A tryptophan on one strand of the target, an S-protein homolog from fabids, offers an antibody both a broad aromatic ring and a backbone open to hydrogen bonding.

Target sequence: MNQILILLFILLLTKTEAAWNSRHVEIINDLGLKTDLTIHCKSKDDDLGVHLLRFQESFWINFKLNILGGTLFFCSFQWPGNFHHLDVYNQERDNVPPKKCRTCSYKIRSDGGHRFNQEFQDFTDFFPWNKE

Starting antibody Fv: VH: EVQLQESGPSLVKPSQTLSLTCSVTGDSISNGAWSWIRKFPGNKLEYMGYISSSGSTYYHPSLKSRISITRDTSKNQYYLQLNSVTTEDTATYYCASFLEDVWGAGTTVTVSS VL: DIVLTQSPATLSVTPGDSVSLSCRASQSVNNNLHWYQQKSHESPRLLIKYANELESGIPSRFSGSGSGTDFTLSINSVETEDFGMYFCQQLQTSPMTFGGGTKLEIK

All structures and binding effects here are computational predictions rather than laboratory measurements. Antibody residues carry HC (heavy chain) or LC (light chain) and are numbered sequentially along each chain; unlabelled residues, such as that tryptophan, Trp60, are the target's. Each design is compared with the reference, the best so far, initially the starting antibody.

## Design 1

LC serine 28 to glutamine alters a residue grazing His51; LC serine 94 to leucine, one hydrogen-bonded to the Ser58 backbone. Predicted binding deteriorates sharply. No reliable complex emerges, perhaps because leucine lacks serine's bonding hydroxyl.

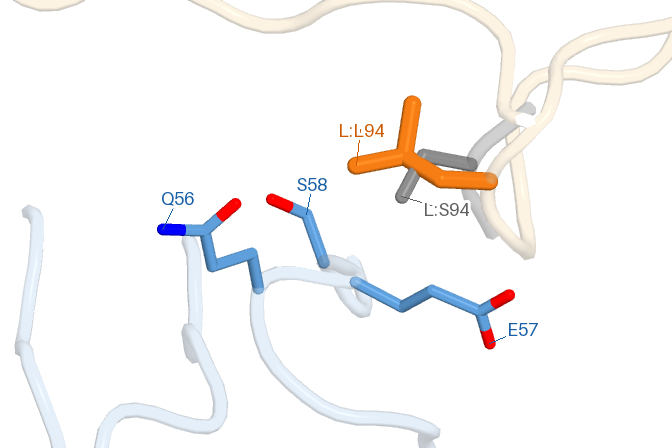
LC serine 94 to leucine, overlaid on the reference near Glu57 and Ser58, with the old side chain gray, the new orange and target residues blue. The close-ups each come from a single predicted structure, whose polar contacts are dashed; only those that persist from model to model count as bonds in the text.

## Design 2

HC serine 30 to proline and serine 54 to tyrosine change residues beside Gln121 and Phe116. LC threonine 93 to glycine and serine 94 to glycine change those meeting Phe59 and Ser58. The set is predicted to be highly detrimental. Placement becomes uncertain; adjacent glycines may loosen CDR-L3.

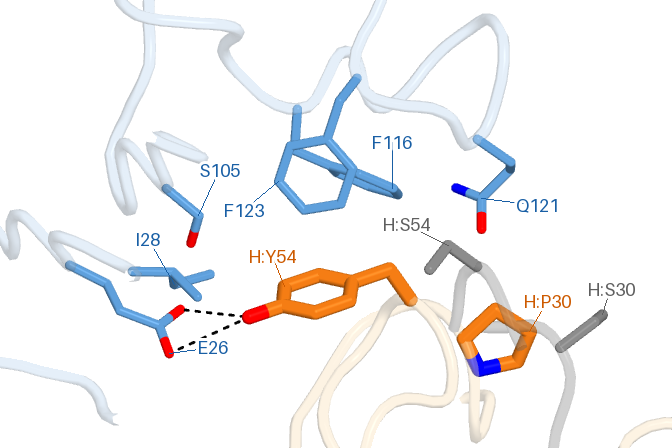
HC serine 54 to tyrosine and serine 30 to proline, near Phe116 and Gln121.

## Design 3

LC asparagine 32 to aspartate alters a hydrogen-bond partner of Trp60 and Asn62. It accompanies LC leucine 91 to phenylalanine, threonine 93 to leucine and serine 94 to alanine, along Trp60, Phe59 and Ser58. Computationally, this design binds far less favorably, with no settled orientation. Lost hydrogen-bond donors could explain it.

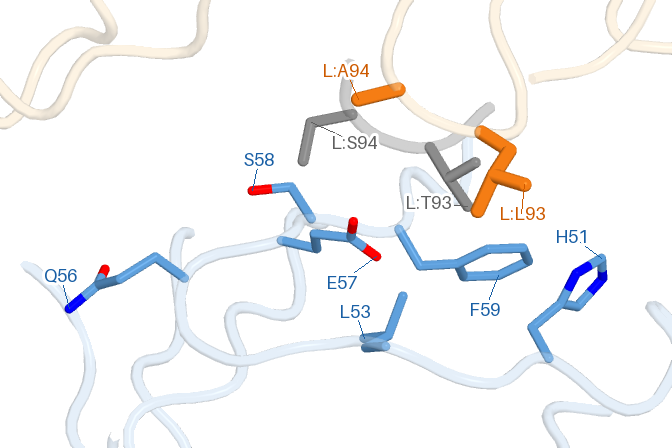
LC threonine 93 to leucine and serine 94 to alanine, near Ser58 and Phe59.

## Design 4

HC serine 54 to threonine and serine 56 to glutamine lie by Phe116 and Lys107, respectively. LC tyrosine 50 to tryptophan replaces a ring against His24 and Asn62, and LC leucine 91 to isoleucine a residue skimming Trp60. Modelled binding drops steeply. Without a dependable structure, the cause is unclear.

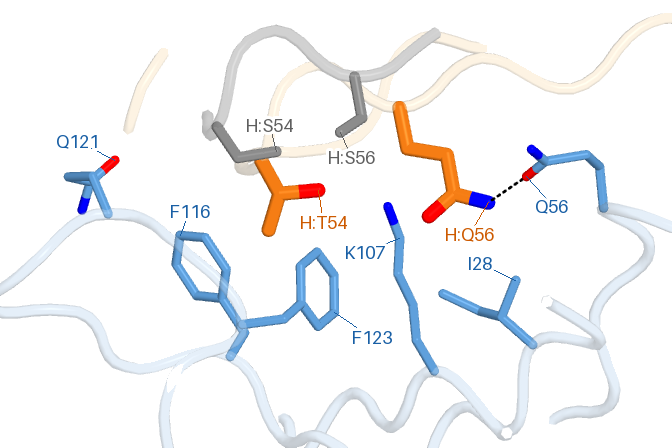
HC serine 54 to threonine and serine 56 to glutamine, near Lys107 and Phe116.

## Design 5

HC tyrosine 50 to phenylalanine removes a hydroxyl bonded to Glu26. LC serine 28 to leucine sits by His51, and LC tyrosine 50 to phenylalanine by His24 and Asn62. Predicted binding deteriorates greatly. The complex is ill-defined, possibly for want of those polar groups.

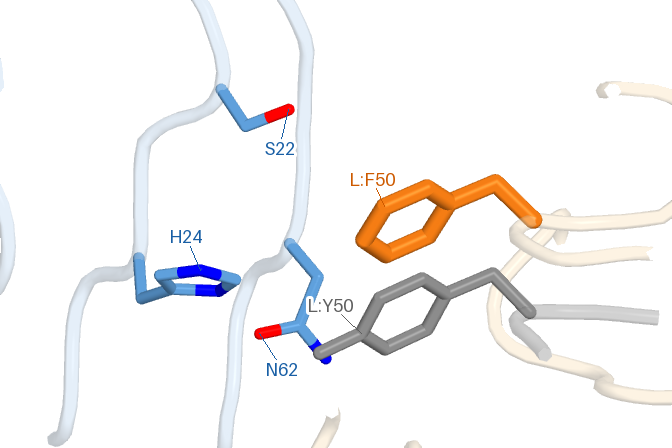
LC tyrosine 50 to phenylalanine, near His24 and Asn62.

## Design 6

HC tyrosine 50 to tryptophan, HC phenylalanine 98 to glutamate and LC asparagine 30 to tyrosine replace partners of Glu26, Trp60 and Leu48, respectively. Together they are predicted to be very harmful. No trustworthy arrangement appears; burying a charge against Trp60 may be costly.

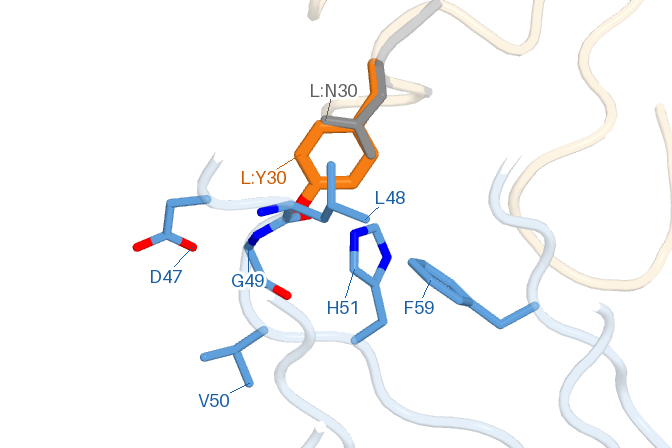
LC asparagine 30 to tyrosine, overlaid on the reference near Leu48.

## Design 7

HC asparagine 31 to glutamate and leucine 99 to glutamine change residues with no lasting target contact. Computationally, the pair binds more favorably and becomes the reference. HC Gln99 brushes His24, Trp60 and Asn62, where an amide may suit the partly polar surface, while HC Glu31 finds no stable partner. These faint contacts hardly explain the gain.

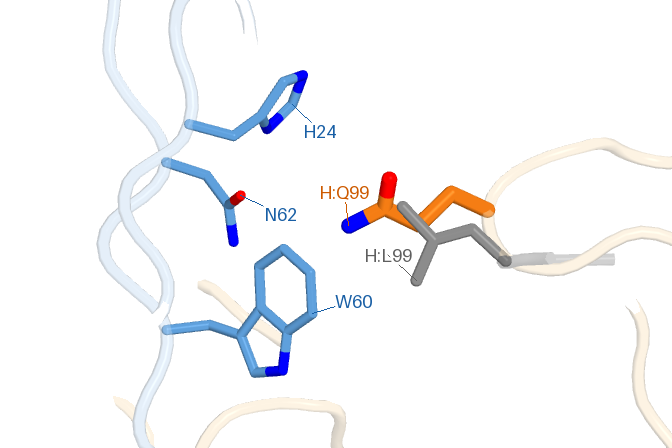
HC leucine 99 to glutamine, near His24, Trp60 and Asn62.

## Design 8

HC tyrosine 50 to valine and phenylalanine 98 to valine remove rings meeting Glu26 and Trp60. LC serine 28 to leucine and asparagine 30 to isoleucine replace polar neighbours of His51 and Leu48. Expected binding plunges. The antibody cannot be placed reliably, plausibly because aliphatic groups replace both rings and hydrogen-bonding groups.

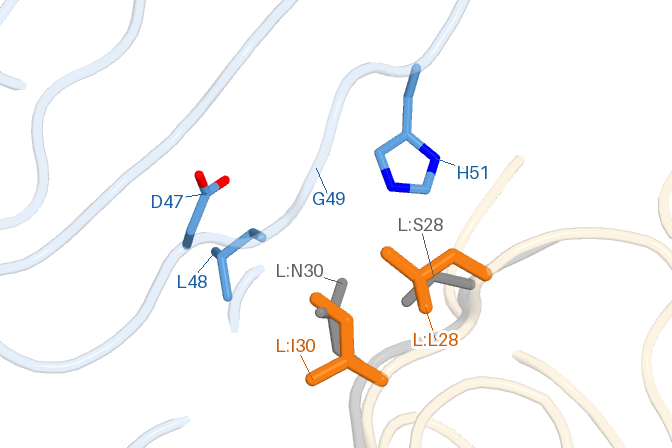
LC asparagine 30 to isoleucine and serine 28 to leucine, overlaid on the reference near Leu48 and His51.

## Design 9

HC phenylalanine 98 to valine shrinks the side chain against Trp60, and LC asparagine 30 to phenylalanine removes an amide bonded to the Leu48 backbone. Predicted binding deteriorates. HC Val98 loses touch with the target, LC Phe30 rests on Gly49, and the antibody shifts. New contacts around Arg102 apparently fail to offset lost bonds to Glu26, Arg54 and Asn62.

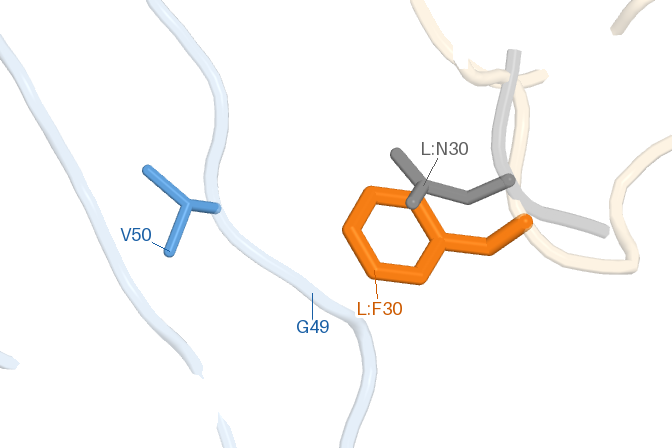
LC asparagine 30 to phenylalanine near Gly49, with the old binder overlaid on the new pose.

## Design 10

HC serine 54 to valine lies against Phe116 and Phe123, and HC glutamine 99 to methionine near Trp60. LC glutamine 92 to methionine alters a residue bonded to the Trp60 backbone; LC proline 95 to tyrosine, one grazing Arg54 and Glu57. The combination is predicted to be strongly detrimental. The complex is unresolved, perhaps through lost amides or crowding.

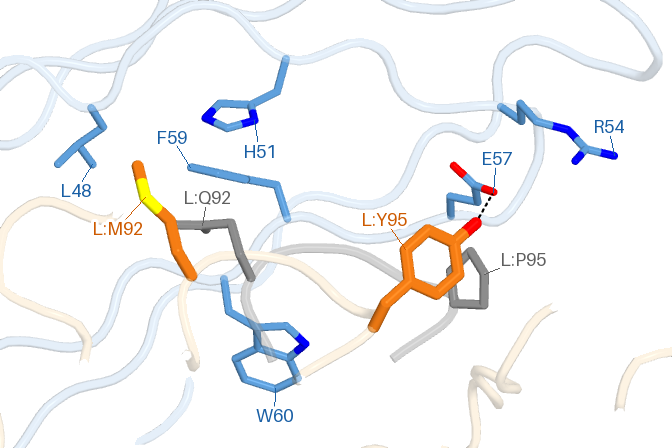
LC glutamine 92 to methionine and proline 95 to tyrosine, near Glu57, Phe59 and Trp60.

## Design 11

HC tyrosine 50 to valine and LC asparagine 30 to isoleucine remove hydrogen bonds to Glu26 and the Leu48 backbone. Computationally, this design binds much less favorably, without a credible binding mode. These mutations thus suffice for a loss like design 8's, though neither is isolated.

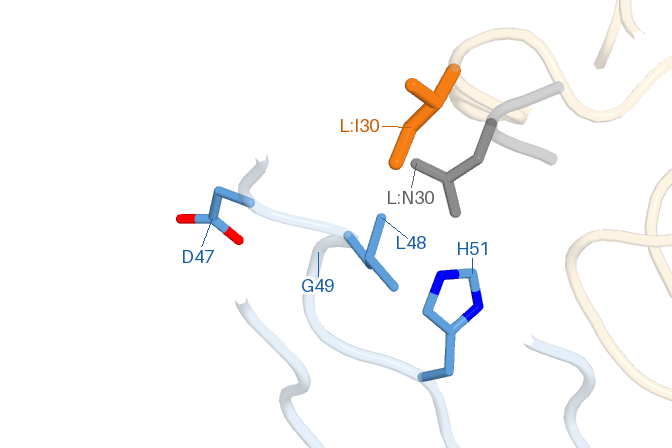
LC asparagine 30 to isoleucine, overlaid on the reference near Leu48.

## Design 12

HC serine 53 to isoleucine borders Gln118 and Gln121, and HC serine 54 to arginine borders Phe116 and Phe123. LC asparagine 30 to leucine and serine 94 to alanine alter partners of the Leu48 and Ser58 backbones. Modelled binding falls heavily. The geometry is uncertain, but lost side-chain bonds to the target backbone are again suspects.

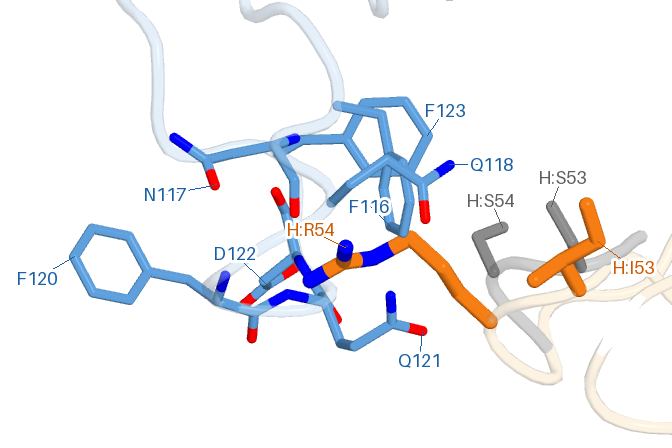
HC serine 54 to arginine and serine 53 to isoleucine, overlaid on the reference near Phe116, Gln121 and Phe123.

## Design 13

HC serine 54 to tyrosine sits against Phe116 and Phe123. LC glutamate 53 to aspartate and proline 95 to serine change residues lightly touching, respectively, Lys64 and the Arg54–Glu57 pair. Predicted binding improves greatly, making this the reference.

HC Tyr54 leans on Phe123 and hydrogen-bonds to Glu26, which HC Tyr50 releases. LC Ser95 bonds to Glu57, LC Asp53 still only grazes Lys64, and LC Asp1 loses its salt bridge to Arg54. Hydroxyls meeting carboxylates probably help, although credit cannot be divided.

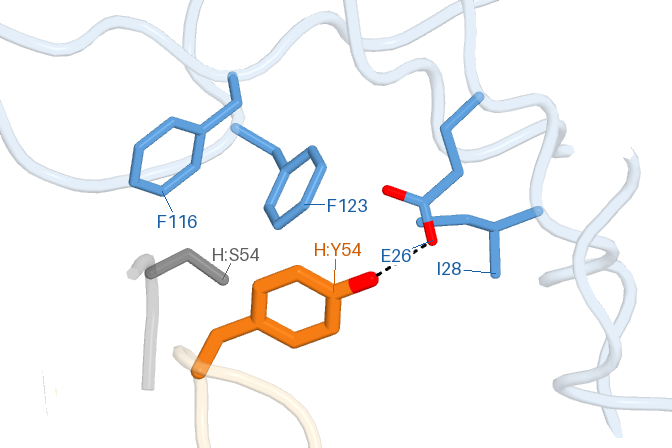
HC serine 54 to tyrosine, near Glu26 and Phe123.

## Design 14

LC asparagine 31 to methionine, asparagine 32 to glycine and glutamine 92 to leucine remove amides bonded along Trp60 and Asn62. They are predicted to be severely detrimental. No convincing complex forms, suggesting this strand needs polar partners.

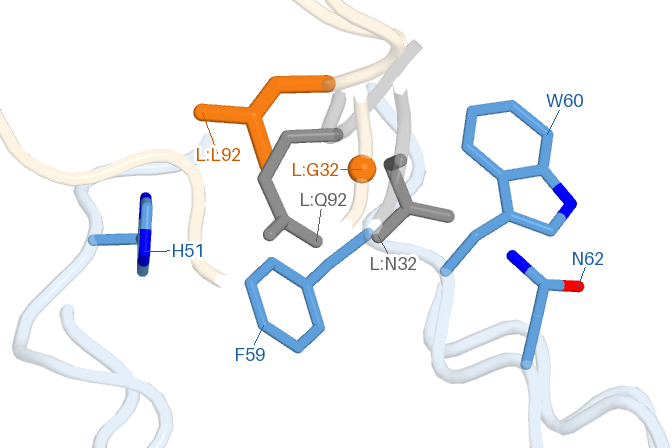
LC glutamine 92 to leucine and asparagine 32 to glycine, overlaid on the reference near Trp60 and Asn62.

## Design 15

HC isoleucine 29 to aspartate changes a noncontacting residue, HC tyrosine 54 to glycine the partner of Glu26 and Phe123, and HC glutamine 99 to leucine one skimming Trp60. LC glutamine 92 to serine shortens a partner of His51, Phe59 and Trp60. Computationally, this design binds far less favorably.

HC Asp29 pairs with Arg102 and HC Leu99 meets His24 and Trp60. However, HC Gly54 cannot reach Glu26, and LC Ser92 keeps only the main-chain bond to Trp60. Those losses likely outweigh the gains.

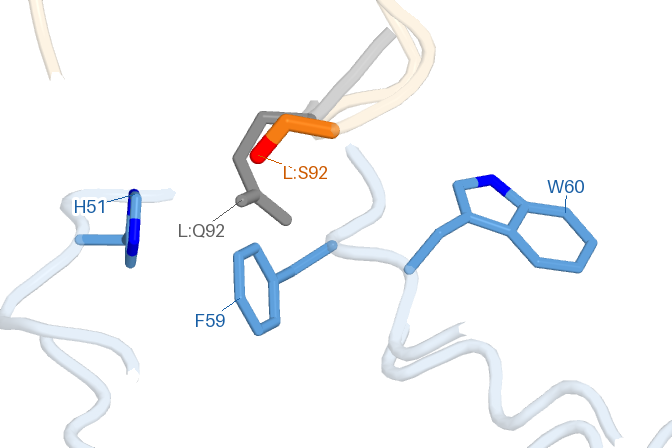
LC glutamine 92 to serine, near His51, Phe59 and Trp60.

## Design 16

HC alanine 33 to tyrosine enlarges a residue without regular contacts, while HC tyrosine 54 to serine removes the ring at Glu26 and Phe123. Predicted binding stays about level, and the reference stands. HC Tyr33 bonds to Glu26 and lies against Trp60, while HC Ser54 touches Phe116 and Phe123. One tyrosine seems to substitute for the other.

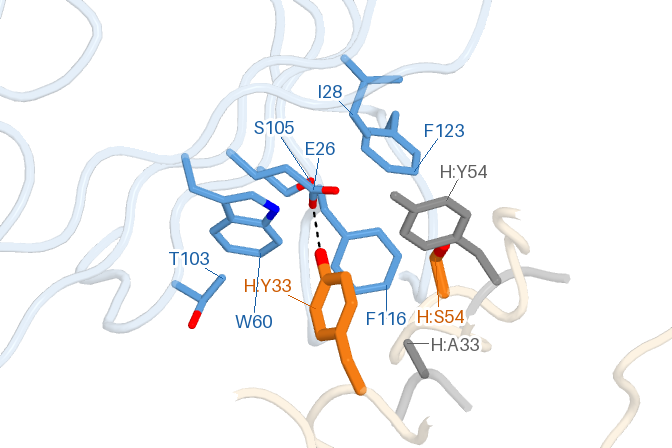
HC tyrosine 54 to serine and alanine 33 to tyrosine, near Glu26, Trp60 and Phe123.

## Design 17

HC alanine 33 to tyrosine and tyrosine 54 to serine return, joined by HC isoleucine 29 to aspartate, at a noncontacting position, and LC aspartate 53 to glutamate, at the edge of Lys64. Predicted binding improves, giving a new reference.

HC Tyr33 and HC Tyr50 both bond to Glu26, and the longer LC Glu53 forms a salt bridge with Lys64, though LC Asn32 loses its Trp60 bond. That bridge may explain the advantage over design 16, but HC Asp29, despite lacking persistent contacts, could contribute.

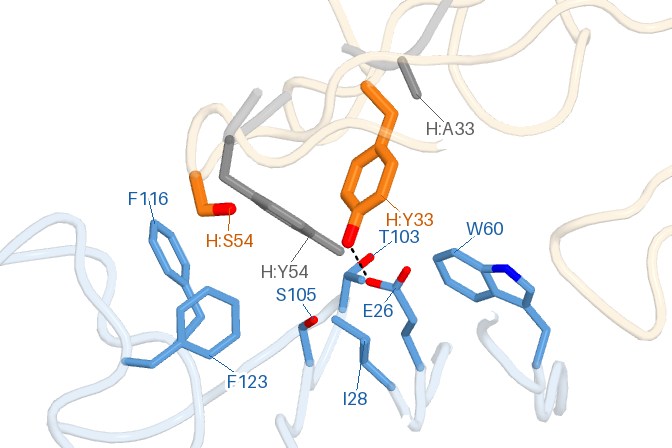
HC tyrosine 54 to serine and alanine 33 to tyrosine, near Glu26, Trp60 and Phe116.

## What the target wants

Design 17 is best overall, predicted to bind far better than the start. It carries HC Asp29, Glu31, Tyr33 and Gln99, plus LC Ser95.

Final sequence: VH: EVQLQESGPSLVKPSQTLSLTCSVTGDSDSEGYWSWIRKFPGNKLEYMGYISSSGSTYYHPSLKSRISITRDTSKNQYYLQLNSVTTEDTATYYCASFQEDVWGAGTTVTVSS VL: DIVLTQSPATLSVTPGDSVSLSCRASQSVNNNLHWYQQKSHESPRLLIKYANELESGIPSRFSGSGSGTDFTLSINSVETEDFGMYFCQQLQTSSMTFGGGTKLEIK

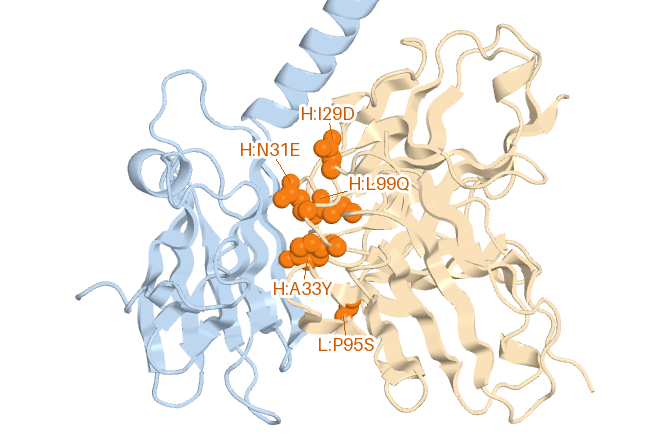
The final complex, with target pale blue, binder pale orange and side chains differing from the start as orange spheres.

The predictions favor aromatic rings against Trp60, from HC Phe98 and HC Tyr33, and a tyrosine hydroxyl for Glu26, with HC Tyr50 retained and another tyrosine at HC 33 or 54. They favor polar partners along the target backbone: LC Ser94 at Ser58, LC Gln92 at Trp60, LC Asn30 at Leu48 and LC Asn31 at Asn62, a residue also bonded by LC Asn32 and HC Gln99. At the margins, LC Ser95 bonds to Arg54 and Glu57, while HC Glu31 and LC Glu53 complement Arg102 and Lys64.

They disfavor replacing those amides and hydroxyls with hydrophobic groups, or removing the HC Phe98 ring. Because every design combines mutations, these preferences remain inferences about individual positions.